Engineer: The target is a CRM domain-containing protein, with this sequence: MEGSSGRAGISKRGIELADYVPKAVLSRAKSDQIEISVRIGRSGITEAVLGELSEQLDKRRLVKVKANRGAVRGSGERAELFEGLATATNSRLVFQRGNVAVFWFG

The starting nanobody is: EVQLVESGGGLVQPGGSLRLSCAASGFRIQYRIMSWVRQAPGKGLEWIGRIDVVANTDYNPSLQSLVTISRDNSKNTLYLQMNSLRAEDTATYYCARNSNYTGEMEYWGQGTTVTVSS

Predicted complex (target, then binder):
Amino acid sequence: MEGSSGRAGISKRGIELADYVPKAVLSRAKSDQIEISVRIGRSGITEAVLGELSEQLDKRRLVKVKANRGAVRGSGERAELFEGLATATNSRLVFQRGNVAVFWFG
Amino acid sequence: EVQLVESGGGLVQPGGSLRLSCAASGFRIQYRIMSWVRQAPGKGLEWIGRIDVVANTDYNPSLQSLVTISRDNSKNTLYLQMNSLRAEDTATYYCARNSNYTGEMEYWGQGTTVTVSS
């Protein structure tokens, strides 16, 4: 099991996600300063999307993603999609409103 | 409410094949890492494998030739295909949802029992 999951017993990858996000990060995440740099279309979460988001997170640490029309069927699925992105990129979802979410790789 | 319900277990002869199903509710499996685990009678838990958000799979090396994990997102169902079964594969088989944060399996089904015997 990769850095992802040692498999002695059935456990675990200790991703230490801090319980806190610095207030400056939260403030920036809510601001208009971050441009959308990753978009998700009808194909949903693909390897290409994960690669792009990971690359942007490495560069910028704080990345805004838009789920385009047709990517999901409603707000519940959209929330789950954004949580899936955070998991798949080992990042933290720090802001979401409507079809836009901000991820932090700190 | 998150629920996982396994099915498809039963009695199978050595050399046979079996496909197990795990019906999920309360969440969409396409956005989660999902795992299969088994427990032989009197033994500990043995991890079988997982499928990630983009459908890439990773398997316990000792079981890799035996099993295939797949899913049908439209049915919200996870599958475990098992081939060339032997008596040692007799176990209760569980599906589980991995935690987004720790990678640990946080929700488990009740299991389905596979018995490989003549």

Analyst: All structures and binding effects here are predictions rather than measurements, and they may be mistaken.

Engineer: Numbering sequentially along each chain, the first design combines R32Y in the binder's CDR1 with N100H in CDR3. What happens?

Analyst: At the start, R32 forms a salt bridge with target E83, while N100 rests against target T87 and hydrogen-bonds to it. The pair is predicted to improve binding, so this design becomes the reference, the one that further edits build on. The pose shifts, and Y32 packs against target E80 and hydrogen-bonds to it. H100 keeps both interactions with T87 and also lies against E83. The rings may cover this helix more fully, but neither edit can be credited separately.

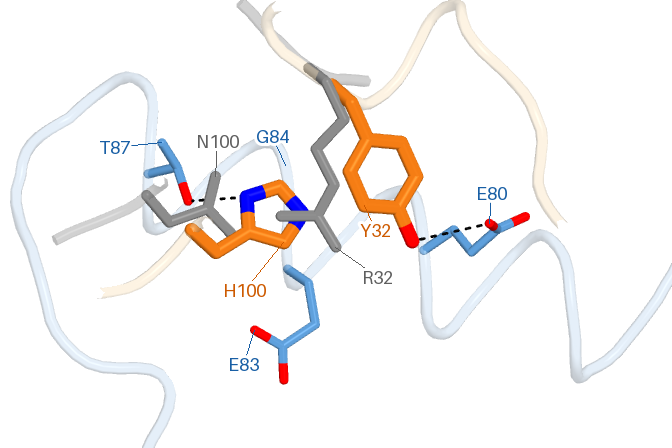
Binder edits R32Y and N100H, with old side chains in gray, new ones in orange, and target E80, E83, G84 and T87 in blue. Only one of the repeated predictions is pictured each time, with dashes for its possible hydrogen bonds; the description keeps to bonds found in a majority of the models.

Engineer: What about V53Y in CDR2?

Analyst: V53 only grazes target I45, G84 and A88. Tyrosine is predicted to impair binding severely, and the reference stays. No reliable pose emerges, though a plausible reading is that the space beside the target helix is too tight for a large ring.

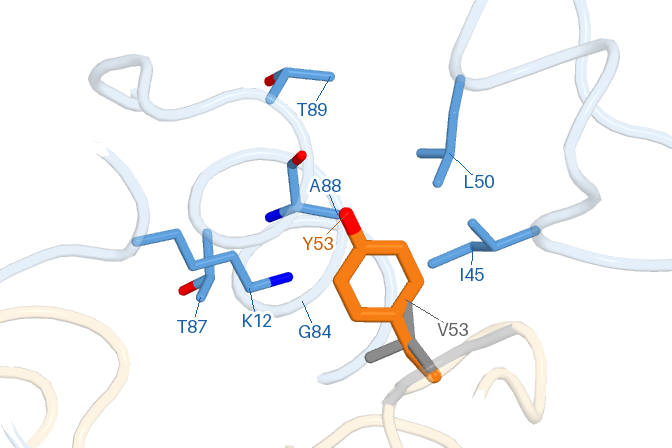
V53Y laid onto the reference pose, near target I45, G84 and A88.

Engineer: How does R28G in CDR1 fare?

Analyst: R28 lies against target E77 and E80, with a salt bridge to E77 and a backbone hydrogen bond to E80. It also sits near the like charge of target R73. The glycine design ranks worse. In its shifted pose only the backbone bond survives, which suggests that arginine's packing and charge pairing outweigh any repulsion from R73.

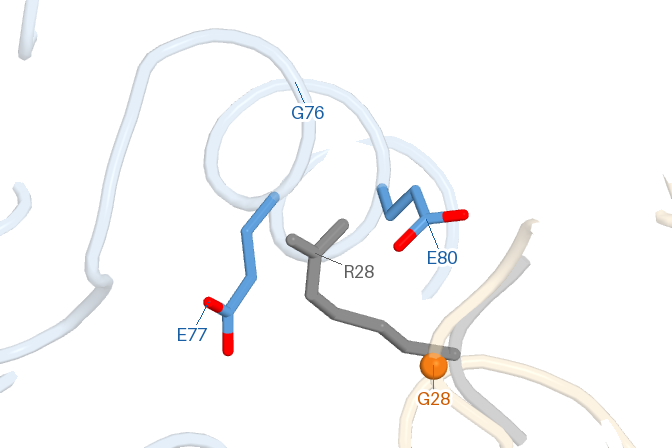
R28G beside target G76, E77 and E80.

Engineer: And Q30Y, in the same loop?

Analyst: Q30 makes only glancing contact with target E77. The edit is expected to reduce affinity sharply. The binder cannot be placed with confidence, and that light original contact does not explain so large a loss.

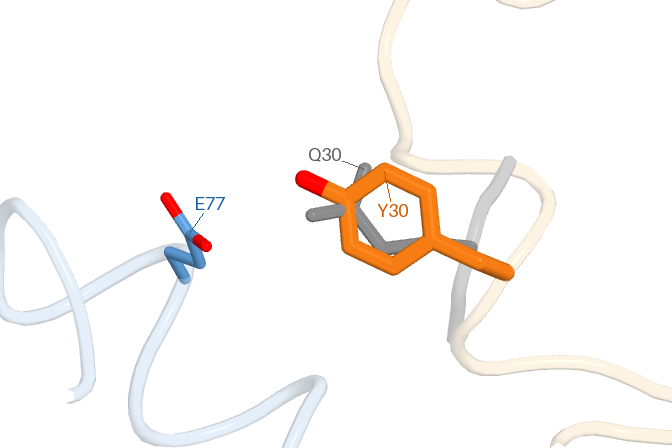
Q30Y beside target E77.

Engineer: What does Y31M do next door?

Analyst: Y31 nestles against E77, E80 and L81 on the target helix and hydrogen-bonds to E77. With methionine, the design ranks far worse and has no dependable pose. A flexible, nonpolar side chain probably cannot replace a flat ring tipped with a hydrogen-bond donor.

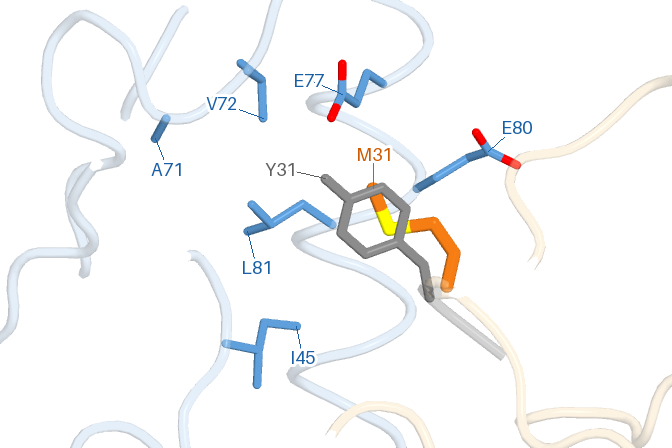
Y31M laid onto the reference pose, among target I45, E77, E80 and L81.

Engineer: Back in CDR2, what comes of V54W?

Analyst: V54 sits against target I45, T46, E47 and L50, where a loop runs into a helix. Tryptophan is predicted to destabilize the complex greatly. Its placement is uncertain, but it may simply be too bulky for a patch that accommodates valine.

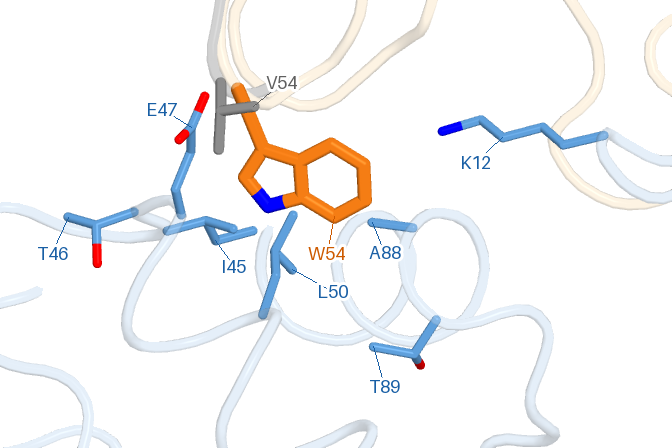
V54W overlaid on the reference pose, with target I45, T46, E47 and L50.

Engineer: Suppose V54I comes together with H100N, which restores the starting residue there.

Analyst: V54 touches that same patch, while H100 packs against target E83 and T87 and hydrogen-bonds to T87. This combination is predicted to diminish binding, so neither edit is kept. Both new residues retain the contacts of those they replace. The pose moves, however, bringing binder I33 against T87 and breaking the hydrogen bond from binder N56 to target E47. This design alone cannot show which edit is responsible.

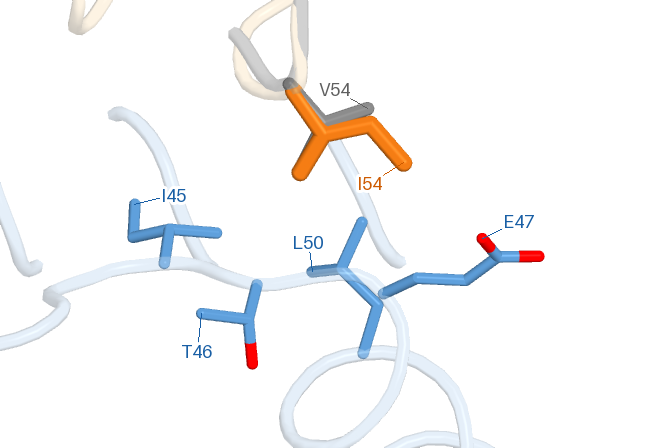
V54I with target I45, T46, E47 and L50.

Engineer: How does R28Q compare with the reference?

Analyst: R28 has its salt bridge to target E77 and packs along both E77 and E80. Glutamine is expected to reduce affinity. With the pose adjusted, Q28 hydrogen-bonds to target R73, still touches E77 and keeps the backbone bond to E80, but the salt bridge and the packing against E80 are gone. Taken with glycine, this suggests that the acidic patch prefers a long, positive side chain.

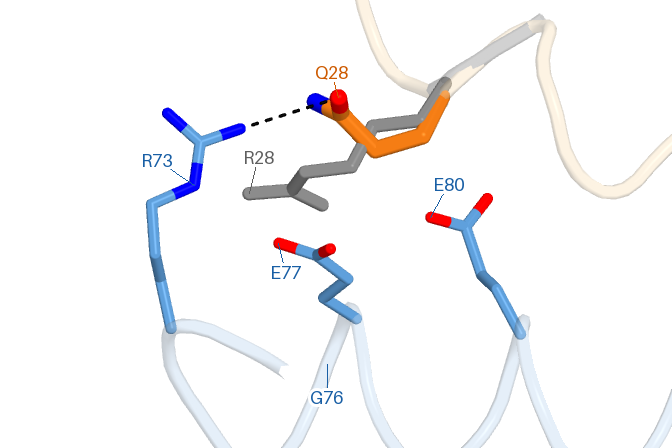
R28Q near target R73, G76, E77 and E80.

Engineer: What is the prediction for V54N?

Analyst: Valine's partners include the hydrophobic target residues I45 and L50. Asparagine ranks far worse, with no trustworthy pose. It is close to valine in size, so the likelier problem is a polar amide facing nonpolar side chains.

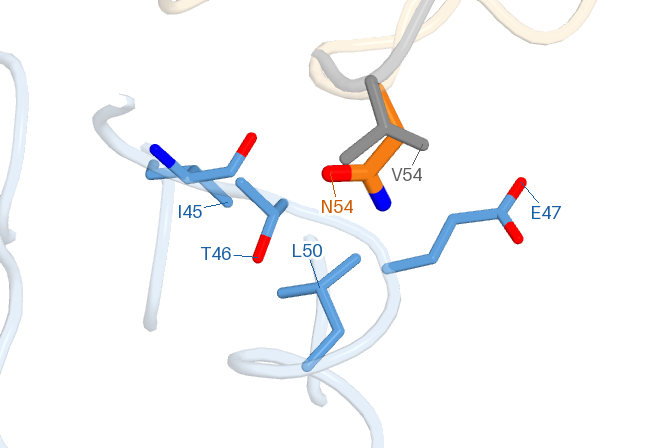
V54N laid onto the reference pose, beside target I45, T46, E47 and L50.

Engineer: And V54I by itself?

Analyst: Again the valine starts against target I45, T46, E47 and L50. Predicted binding is essentially unchanged, and the reference keeps valine. I54 meets the same residues, and in a shifted pose binder Y101 gains a hydrogen bond to target E83 while binder N56 loses its bond to E47. A similar branched, nonpolar side chain seems acceptable. That points to H100N as the likely cost in the earlier pair, and so to a preference for histidine at binder position 100.

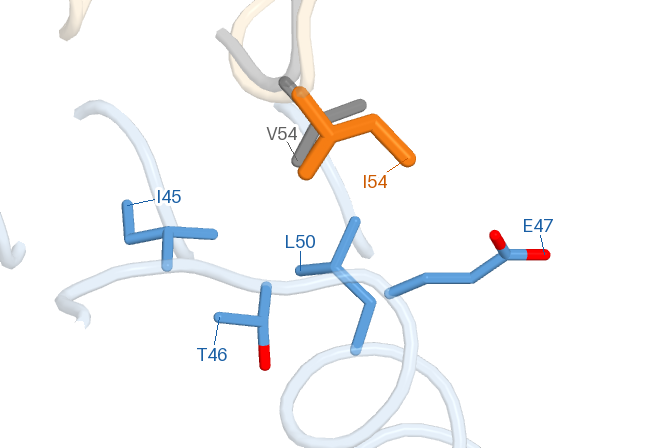
V54I alongside target I45, T46, E47 and L50.

Engineer: What about V54S?

Analyst: Valine offers its methyl groups to the target patch around I45 and L50. Swapping it for serine is predicted to diminish binding greatly, and no clear binding mode results. Being smaller and polar, serine probably leaves that surface poorly covered.

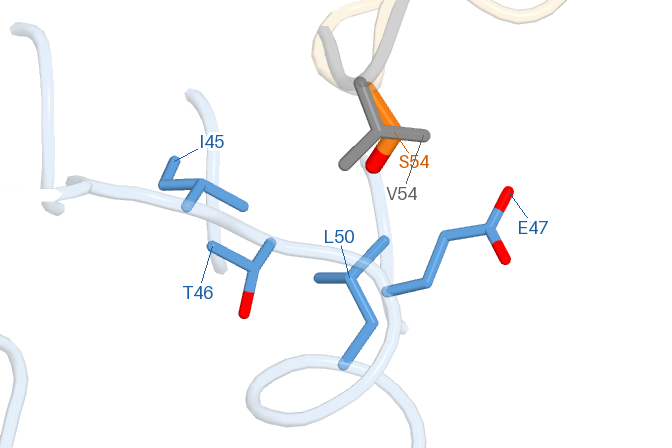
V54S superimposed on the reference pose, with target I45, T46, E47 and L50.

Engineer: Returning to CDR1, how does Y31R do?

Analyst: The tyrosine hydrogen-bonds to target E77 and lies against E77, E80 and L81. A large drop in affinity is expected with arginine, and its pose is unresolved. Although a positive charge might seem suited to the glutamates, it apparently cannot stand in for tyrosine's shape and hydrogen-bond geometry.

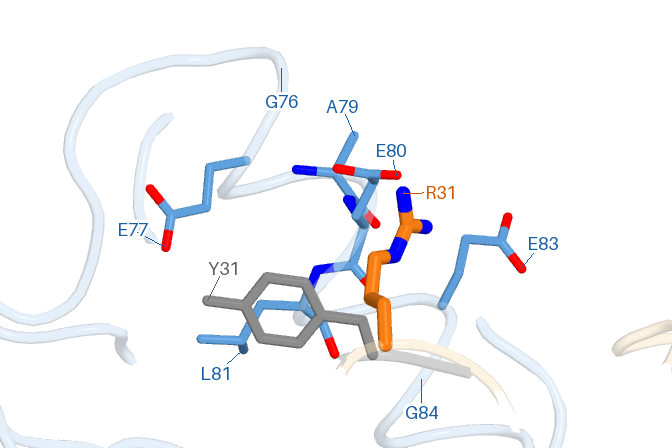
Y31R laid onto the reference pose, near target E77, E80, L81 and E83.

Engineer: And arginine in CDR2, as V54R?

Analyst: V54 contacts the acidic target residue E47 as well as I45, T46 and L50. This design ranks far below the reference. There is no convincing pose to inspect, but a long, charged side chain likely fits the partly hydrophobic patch poorly, even with E47 nearby.

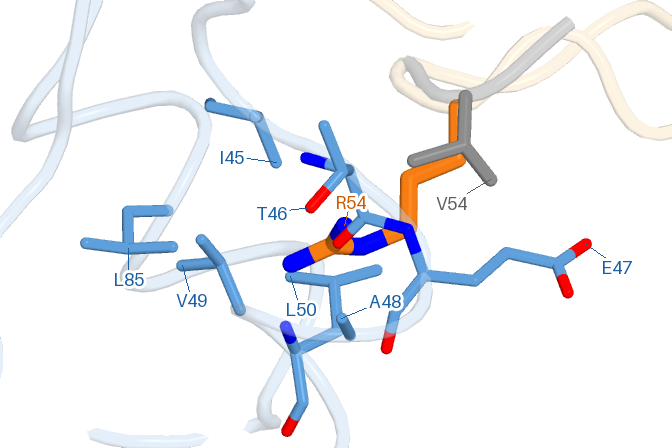
V54R overlaid on the reference pose, among target I45, T46, E47 and L50.

Engineer: What follows from I33S in CDR1?

Analyst: I33 just brushes target T87. Serine is predicted to impair binding badly and leaves the pose in doubt. So faint a contact hardly accounts for that. Isoleucine may help support the binder's own loops, though this is conjecture.

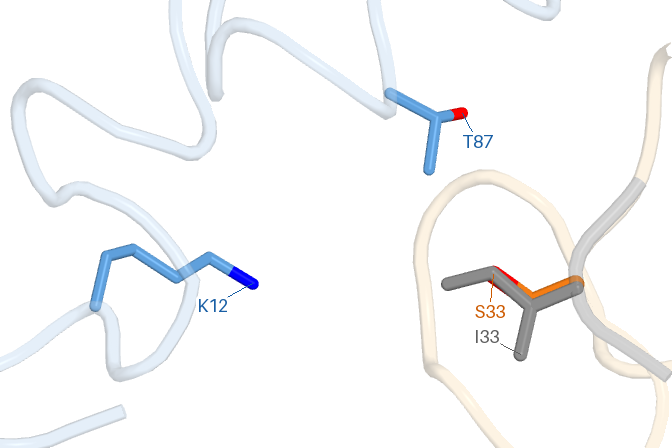
I33S with target K12 and T87.

Engineer: How about D58N in CDR2?

Analyst: D58 has no consistent contact with the target. The design ranks about level with the reference, and the edit is not carried forward. The pose shifts, but N58 finds no lasting partner either, so the negative charge here appears to matter little.

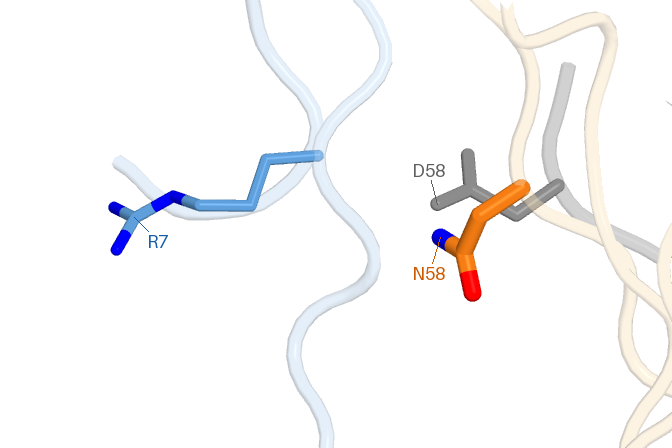
D58N with target R7.

Engineer: What happens with Y31F?

Analyst: Y31 sets its ring against target E77, E80 and L81 and makes a hydrogen bond to E77. Phenylalanine is predicted to destabilize the complex severely, leaving no well-defined pose. Because it lacks only the hydroxyl, the bond to E77 is probably important. The methionine and arginine results also fit a need for a hydroxyl held in just that place.

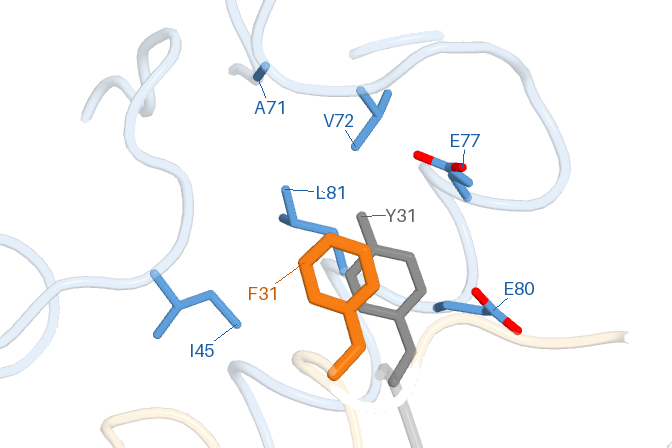
Y31F among target I45, E77, E80 and L81.

Engineer: In CDR3, what does N98H do?

Analyst: N98 makes no persistent contact with the target. Histidine is predicted to boost binding, and this design becomes the reference, with R32Y and N100H retained. H98 has no regular target partner either, but the pose shifts and binder Y101 gains a hydrogen bond to target E83. The effect may be indirect, through the shape of CDR3. That bond may not be the whole explanation, since it also appears with V54I without a net gain.

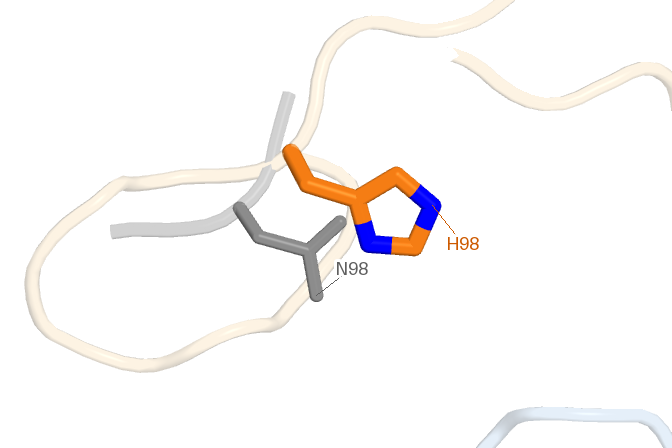
N98H, with no target residue close enough to be drawn.

Engineer: And T102N, along the same loop?

Analyst: T102 only skims target I10. The edit is expected to enhance affinity and joins the reference. N102 itself holds no stable contact with the target, but as the pose adjusts, binder R28 gains salt bridges to target E77 and E80. The benefit plausibly comes from how CDR1 settles onto the acidic helix.

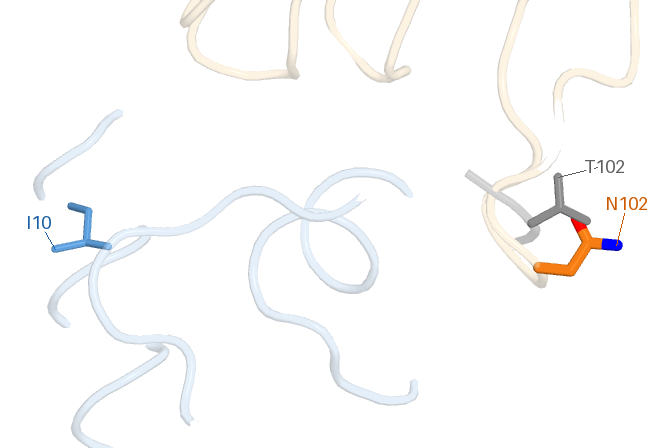
T102N with target I10.

Engineer: Which design is best overall?

Analyst: The one carrying R32Y, N98H, N100H and T102N. It ranks far better than the start, and its interface is predicted with confidence. Its sequence is: EVQLVESGGGLVQPGGSLRLSCAASGFRIQYYIMSWVRQAPGKGLEWIGRIDVVANTDYNPSLQSLVTISRDNSKNTLYLQMNSLRAEDTATYYCARHSHYNGEMEYWGQGTTVTVSS

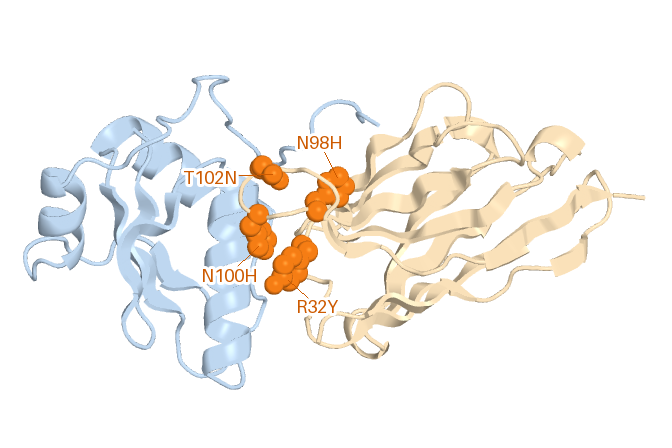
The whole final complex, with the target in pale blue, the binder in pale orange, and side chains that differ from the start as orange spheres.

Engineer: So what does this target want from a binder?

Analyst: The predictions favor a binder that covers the acidic helix running through target E77 to T87, together with the neighboring patch around target I45 and L50. Along the helix, they favor arginine at binder position 28 to pair with E77 and E80, and tyrosine at 31 to hydrogen-bond to E77 while packing against I45, E80 and L81. Binder H100 covers target E83 and T87. Binder Y32 engages target E80, although its own contribution is never isolated.

On the neighboring patch, the predictions favor compact, branched, nonpolar side chains: valine at binder position 53, and valine or isoleucine at 54. In CDR3 they prefer H98 and N102, apparently for indirect effects on the pose. Binder N56, W47 and R50 also contact target E47, G3 and S4, respectively, but no edit tests those positions.

The changes predicted to cost binding are bulky rings at binder positions 30, 53 and 54, polar or charged residues at 54, serine in place of I33, and loss of the positive side chain at 28. The predictions also argue against replacing Y31, even with phenylalanine.